# Designing an antibody Fv against Dscam2

The target is the Down syndrome cell adhesion molecule-like protein Dscam2 from Araneoidea.

Target sequence: MSSIGITLFNFILTFYLTGTCDINRKDARGPVFRMEPPSRVEFSNNSGSELRCSADGYPQPRLTWLTREGTPARDVPGLRYTRSDGTLVFSPFPRSEYRQDIHDAVYQCSASNPAGTILSREVHVRGGMDFIC

Starting antibody, with heavy and light chains each numbered sequentially: VH: QVQLVQSGAELKKPGASVKLSCKASGYTSKFQLISWVKQATGQGLEWIGEIHPLYGPPYYNEKFKGRATLTADKSTSTAYMELRSLRSEDSAVYFCARIGVAGDLDIWGTGTTVTVSS VL: DIQMTQSPSSLSASVGDRVTITCKASDHVNNYVAWYQQKPGQAPRLLISGYDYLQTGVPSRFSGSGTGKDYTLTISSLQPEDFATYYCQQSHRAPATFGGGTKVEIK

Predicted starting complex, target first:
Amino acid sequence: MSSIGITLFNFILTFYLTGTCDINRKDARGPVFRMEPPSRVEFSNNSGSELRCSADGYPQPRLTWLTREGTPARDVPGLRYTRSDGTLVFSPFPRSEYRQDIHDAVYQCSASNPAGTILSREVHVRGGMDFIC
Amino acid sequence: QVQLVQSGAELKKPGASVKLSCKASGYTSKFQLISWVKQATGQGLEWIGEIHPLYGPPYYNEKFKGRATLTADKSTSTAYMELRSLRSEDSAVYFCARIGVAGDLDIWGTGTTVTVSS
Amino acid sequence: DIQMTQSPSSLSASVGDRVTITCKASDHVNNYVAWYQQKPGQAPRLLISGYDYLQTGVPSRFSGSGTGKDYTLTISSLQPEDFATYYCQQSHRAPATFGGGTKVEIK
Repeated sequence: MSSIGITLFNFILTFYLTGTCDINRKDARGPVFRMEPPSRVEFSNNSGSELRCSADGYPQPRLTWLTREGTPARDVPGLRYTRSDGTLVFSPFPRSEYRQDIHDAVYQCSASNPAGTILSREVHVRGGMDFIC
Repeated sequence: QVQLVQSGAELKKPGASVKLSCKASGYTSKFQLISWVKQATGQGLEWIGEIHPLYGPPYYNEKFKGRATLTADKSTSTAYMELRSLRSEDSAVYFCARIGVAGDLDIWGTGTTVTVSS
Repeated sequence: DIQMTQSPSSLSASVGDRVTITCKASDHVNNYVAWYQQKPGQAPRLLISGYDYLQTGVPSRFSGSGTGKDYTLTISSLQPEDFATYYCQQSHRAPATFGGGTKVEIK
């Protein structure tokens, strides 16, 4: 029996045997990006910037931002944070607070729900350069 | 399936050092972000730090900075935690765990018991 | 550092009871909250990520909710296998701190 055939059979059998299904998993539809950020973003330390990302799916996908492949873009007070709507924000900052691992780095948006996880295109960020804009 | 295999139990005297290992196996692990967590007997969970095997440097909880050193060997998919100048309060189970895309710890090792006694 | 204040520290309940455990963050954590179950002698098990996303294989009687700084784990109808210690964790800002834990005991 092929792996595809086994997978479909197990799904049907589980549904009949439990008498109830986890509604979220039964009805889940995997994420699809509605908007991906541009592949390059440059900004000055005086302006900051924002990266926007959105996705559709059921249940509604959760958006998270990643640095280096798979690393969560955690909050760095005064420099970088994520809004509840999934926007990654680079705050304006003094030149002395420049960090290469934040301001000259590659980012990706991740969209995830029970049906799956997808990654956006890579975003090459270069910030904190006075001569930009 | 990704599994985190931790090194065996350690019995140490005060002032010694211990180096614990956490080896990832199964699904590709070239970019696994690993967290270390302490749990003293009958106590809660305490976050020690995290390391990416490829993209160091590690990040530490201030309580452990200066005594803990996190390292990784990407060729063997193994993360390490060294704890120096051991004290009796370092007696605990030490877990490694994989950090998922949401920052949650989705895969845990079985833990390594460290006992520090005179 | 962001502190996670978990309450209660322990509770006694009977099979079938609805159990509610809360975690209050000292700063906004943008819904980056996870919940773990731990039984004696075992590693913790992830139940919920992202404050309300139930993990594969976790029974639907477990649910998460919350906003801003206040997050809740609910067990709608306690089962014998649910007697354990539960922990919240924020992952918004490093260090990714845990709550103090809630021991759920049989009454």

Every structure and binding effect described here is computed, not measured.

## The CDR3 loops

Heavy A102, in CDR-H3, only grazes target R62 and T64. What does the replacement A102H do?

Prediction: The modelled interaction gets weaker, so the starting design remains the current lead. The histidine reaches target S112, but the antibody shifts and light Y32 loses its packing against target T64. Making room for the ring probably costs more than the new contact returns.

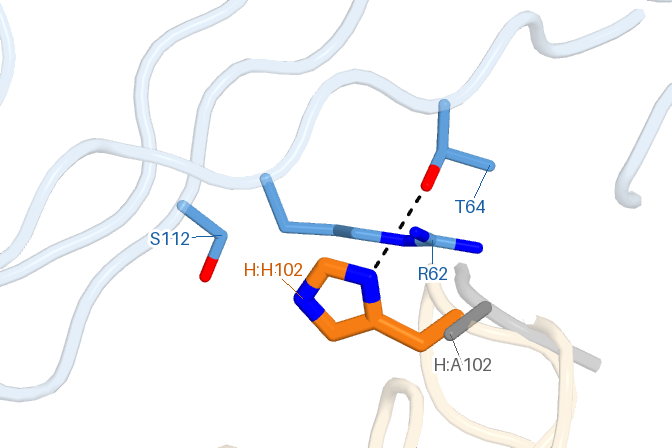
Heavy A102H, with the old side chain in gray, the new one in orange and target R62, T64 and S112 in blue. Dashes in these pictures mark polar contacts in a single prediction; the discussion ignores those that don't recur across predictions.

Light A96, in CDR-L3, lies just within reach of target R74. How does A96D fare?

Prediction: It is predicted to impair binding severely, and the antibody can no longer be placed reliably on the target. A nearby arginine does not guarantee a salt bridge, and the aspartate may be too crowded or too shielded from water.

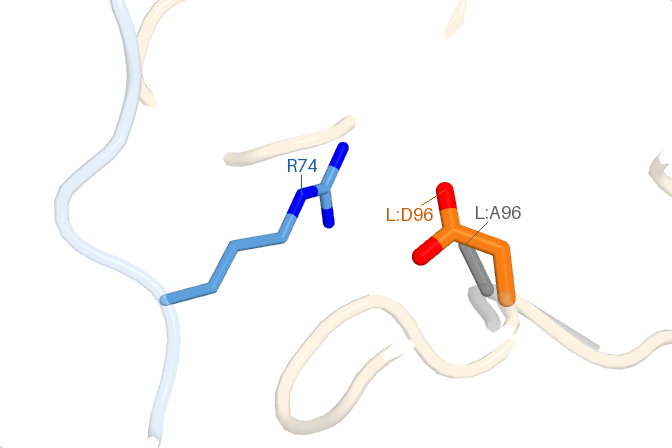
Light A96D, overlaid on the earlier design's pose, with target R74.

Heavy F31 rests against target E69, the backbone of light S91 hydrogen-bonds to target R74, and light R93 lies along target D75 and P77, forming a salt bridge with the former. What follows from combining heavy F31I with light S91G and R93K?

Prediction: The modelled interaction gets much weaker, with no dependable binding arrangement. Losing a ring, loosening a backbone or reshaping a charged group could each be responsible.

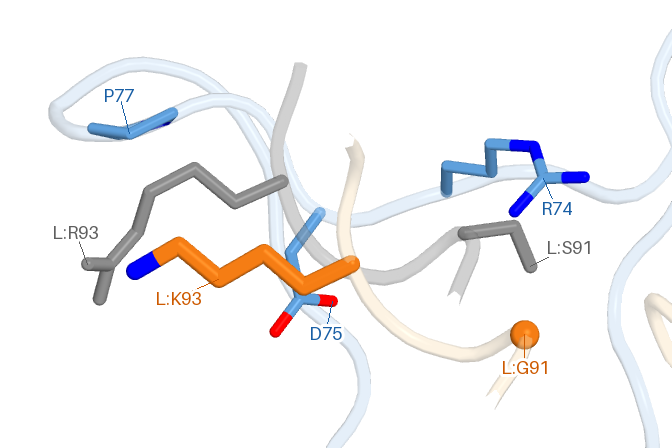
Light R93K and S91G with target R74, D75 and P77.

## The CDR2 loops and their neighbours

Heavy Y55 leans on target R68, heavy G56 has no lasting target contact, and heavy G100 brushes target P72. What happens with heavy Y55W, G56L and G100N together?

Prediction: This variant is predicted to diminish binding greatly, and its position on the target is uncertain. All three replacements add bulk and two remove flexible glycines, so crowding or loop strain is plausible.

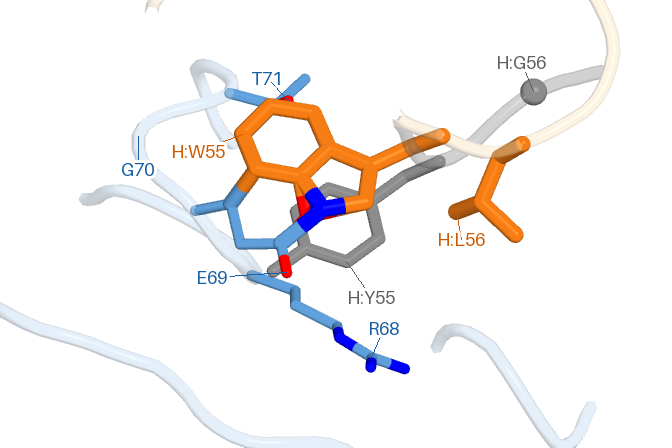
Heavy Y55W and G56L with target R68, E69, G70 and T71.

Heavy F31 contacts target E69, while heavy G100 and light G50 skim target P72 and R62, respectively. What if heavy F31D and G100S accompany light G50F?

Prediction: Modelled binding weakens sharply, and no trustworthy complex emerges. The aspartate might repel target E69, or the phenylalanine might lack room, but this variant cannot separate the causes.

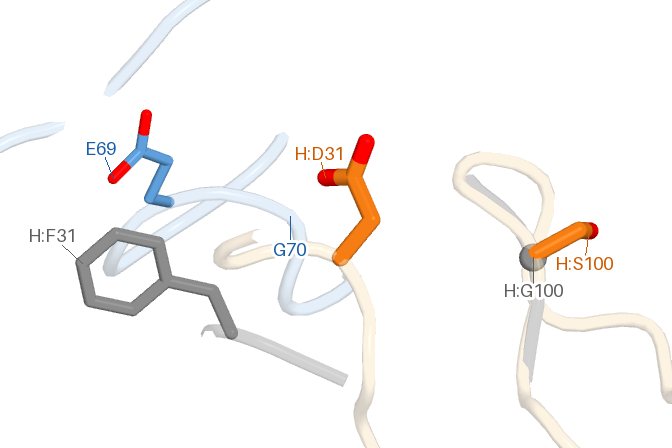
Heavy F31D and G100S, overlaid on the earlier design's pose, with target E69 and G70.

The rings of heavy F31 and Y55 meet target E69 and R68, and heavy A102 sits near target R62 and T64. How does the set of heavy F31H, Y55A and A102Y compare with the current lead?

Prediction: It is predicted to impair binding heavily, leaving the new contacts unresolved. As with histidine, a ring may not suit heavy position 102, although either accompanying replacement could also matter.

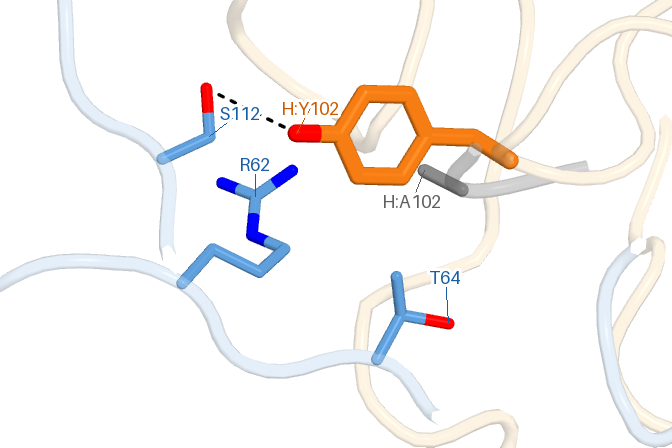
Heavy A102Y with target R62, T64 and S112.

Heavy L33 nestles against target T71 and P72, heavy H52 lightly contacts target E69 and T71, and heavy G56 has no consistent partner. What do heavy L33F, H52Y and G56S bring?

Prediction: The modelled interaction becomes far weaker, without a well-defined placement. Two enlarged side chains near target T71 may overfill the space, though no single replacement can be blamed.

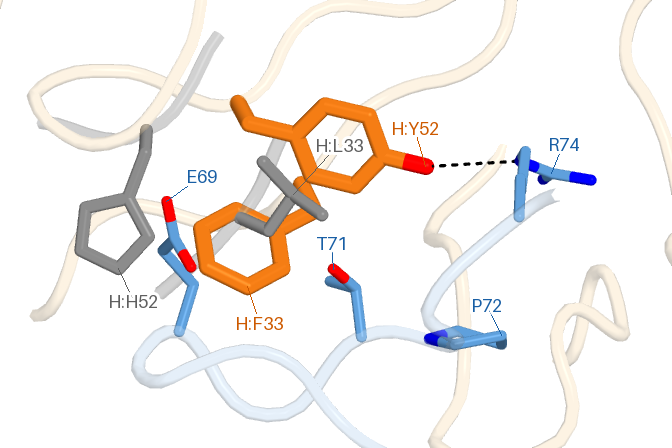
Heavy L33F and H52Y with target E69, T71, P72 and R74.

Light Y53 hydrogen-bonds to the backbone of target Q60 and R62 and lies against target R62, N113 and P114. The backbone of light L54 bonds to target R25, and heavy Y55 meets target R68. What comes of light Y53S and L54P with heavy Y55K?

Prediction: Together they are predicted to diminish binding drastically, and the complex cannot be modelled with confidence. Serine lacks tyrosine's reach, proline constrains the backbone, and lysine brings positive charge near target R68. Any of these could contribute.

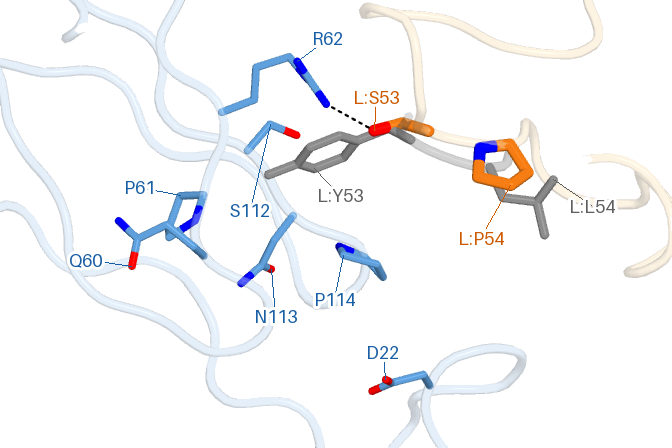
Light Y53S and L54P with target residues including Q60, P61, R62, N113 and P114.

## CDR-L3 and CDR-H3 along target R62 to P77

Light A94 makes only glancing contact with target R74. What is the effect of A94L?

Prediction: It is predicted to improve binding, and this variant becomes the current lead. Leucine now packs against target R74. Arginine has a hydrocarbon stem and a flat face as well as a charge, and the longer nonpolar side chain probably covers surface that alanine leaves bare.

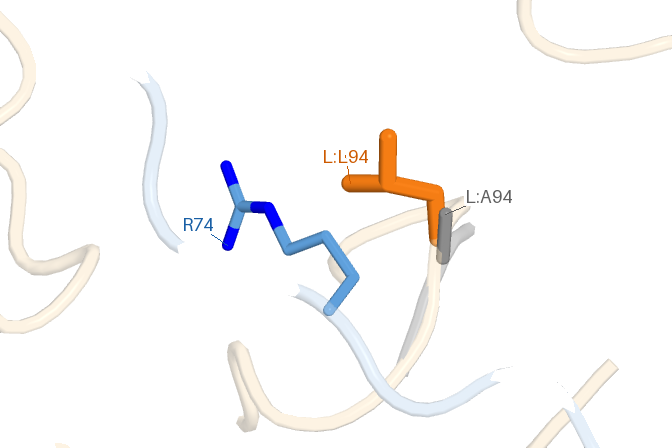
Light A94L with target R74.

Next door, light R93 pairs its charge with target D75 and also rests on target P77. How does R93F fare?

Prediction: The modelled interaction gets much weaker, and no reliable arrangement is found. Phenylalanine could in principle stack on a proline, but it cannot form the salt bridge, which is a likely source of the loss.

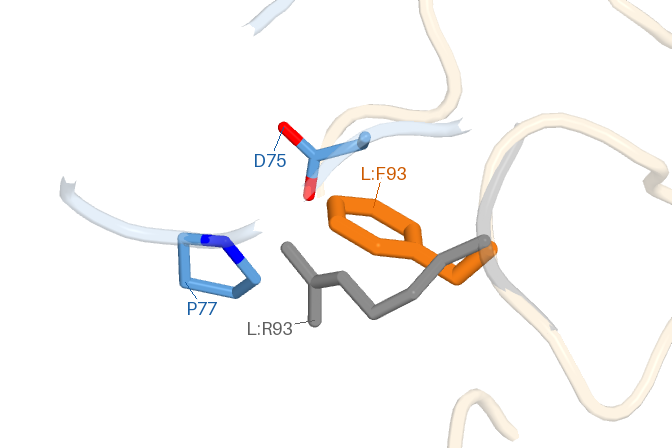
Light R93F, overlaid on the earlier design's pose, with target D75 and P77.

Heavy V101 touches target L66 and hydrogen-bonds through its backbone to target T64. In the current lead, light D52 forms a salt bridge with target R62, and the light S91 backbone bonds to target R74. What do heavy V101I, light D52N and light S91D do together?

Prediction: They are predicted to impair binding greatly. With the antibody's placement in doubt, the contacts cannot reveal which replacement is responsible.

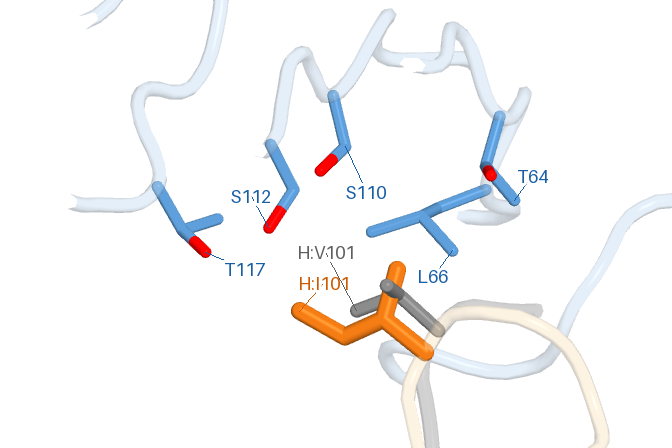
Heavy V101I with target T64, L66, S110, S112 and T117.

Heavy G103 scarcely reaches target P72 and R74. What changes with G103M?

Prediction: Modelled binding gets weaker. Methionine packs against both residues, heavy L33 gains contact with target P72, and heavy Y55 gains a hydrogen bond to target E69. However, heavy H52 loses its packing and hydrogen bond with target E69, and heavy V101 leaves target L66. The losses appear to outweigh the gains.

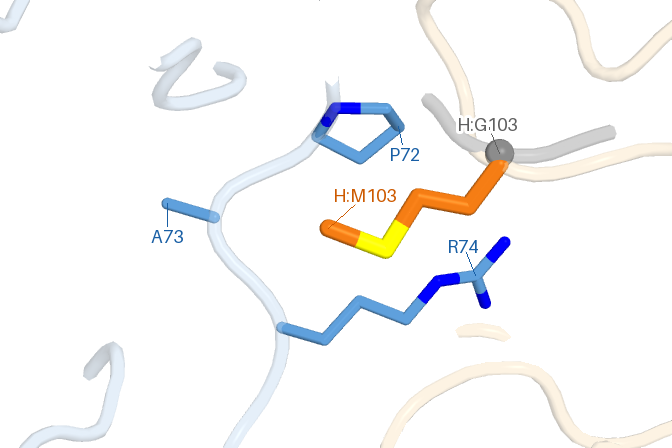
Heavy G103M with target P72, A73 and R74.

Heavy G100 has only faint contact with target P72. What does G100N do on its own?

Prediction: It is predicted to boost binding and joins light A94L in the current lead. Asparagine still only grazes target P72, and heavy H52 loses its packing against target E69, so the contacts do not explain the gain. An effect on loop shape is possible. The result also suggests that heavy Y55W or G56L drove the earlier setback involving G100N.

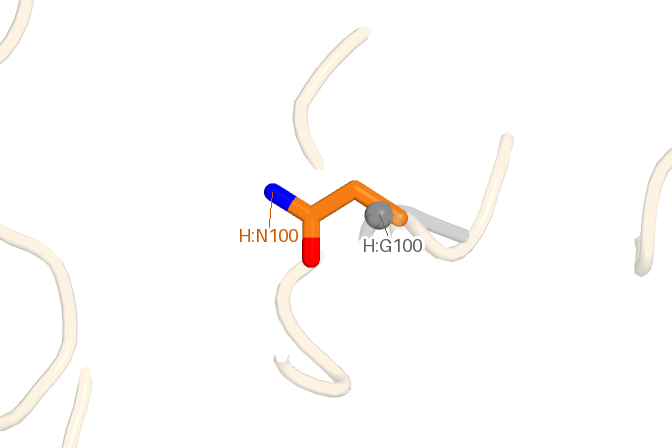
Heavy G100N, with no target residue close enough to be drawn.

Light S91 engages target R74 through a backbone hydrogen bond. What happens with S91N?

Prediction: It is predicted to diminish binding sharply. The backbone bond survives, but light Y32 loses a hydrogen bond to target T82. The larger side chain may disturb its neighbours, so a residue that binds through its backbone is not necessarily free to vary.

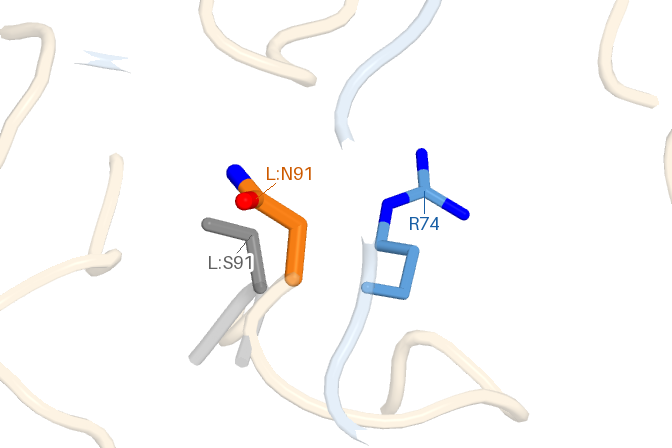
Light S91N with target R74.

Heavy N100 brushes target P72, heavy V101 contacts target T64 and L66, and light D52 pairs with target R62. What results from heavy N100D and V101I with light D52N?

Prediction: The modelled interaction gets stronger, and all three replacements are kept. Heavy D100 remains at the fringe of target P72, heavy I101 holds target L66 without the bond to target T64, and light N52 gives up the salt bridge. Light Y53 trades target N113 and P114 for packing against target P61 and hydrogen bonds to the backbone of target Q60 and P61.

That rearrangement may explain the gain, though no single replacement can take the credit. Because heavy V101I and light D52N are tolerated here, light S91D becomes the main suspect in their earlier combination.

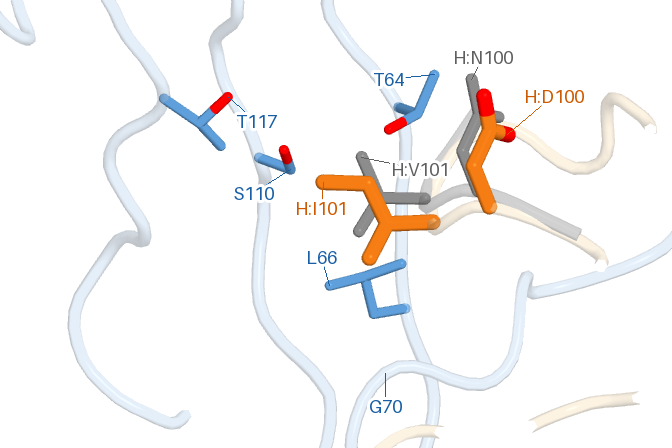
Heavy V101I and N100D with target T64, L66, G70, S110 and T117.

## The whole interface

The best design overall carries heavy G100D and V101I with light D52N and A94L, and is predicted to bind far better than the starting antibody.

Its sequence: VH: QVQLVQSGAELKKPGASVKLSCKASGYTSKFQLISWVKQATGQGLEWIGEIHPLYGPPYYNEKFKGRATLTADKSTSTAYMELRSLRSEDSAVYFCARIDIAGDLDIWGTGTTVTVSS VL: DIQMTQSPSSLSASVGDRVTITCKASDHVNNYVAWYQQKPGQAPRLLISGYNYLQTGVPSRFSGSGTGKDYTLTISSLQPEDFATYYCQQSHRLPATFGGGTKVEIK

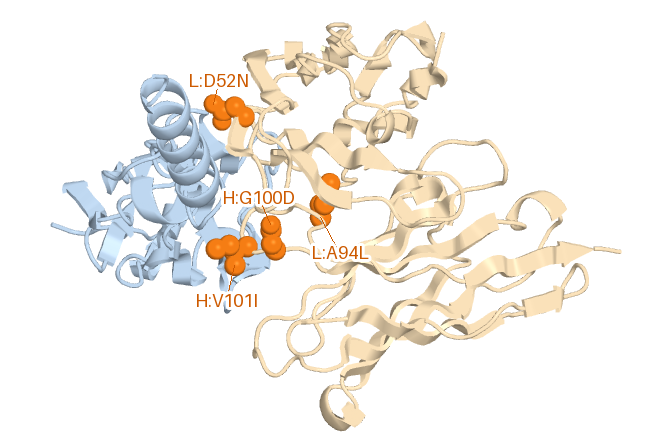
The final complex, with the target in pale blue, the antibody in pale orange and side chains that differ from the start as orange spheres.

The predictions favor a binder that surrounds target R74 and D75. Target R74 takes a salt bridge from heavy E50, a backbone hydrogen bond from light S91 and nonpolar packing from light L94. Target D75 shares a backbone hydrogen bond with light H92 and pairs with the positive charge of light R93, which also covers target P77.

Elsewhere, the favored design relies heavily on aromatic side chains: heavy F31 and Y55 at target R68 and E69, light Y53 along target Q60 to R62, and light Y32 at target T82, whose backbone also bonds to polar light N30. Branched, nonpolar heavy I101 meets target L66, and acidic heavy D104 pairs with target R62. Heavy position 100 accommodates asparagine or aspartate despite little direct contact.

The predictions argue against replacing serine at light 91, and against phenylalanine at light 93, aspartate at light 96 and bulky side chains at heavy 102 or 103. Replacing heavy F31, heavy Y55 or light Y53 also looks risky, although that evidence comes only from combinations. Added bulk is favored where it extends a contact without displacing others, as leucine does at light 94.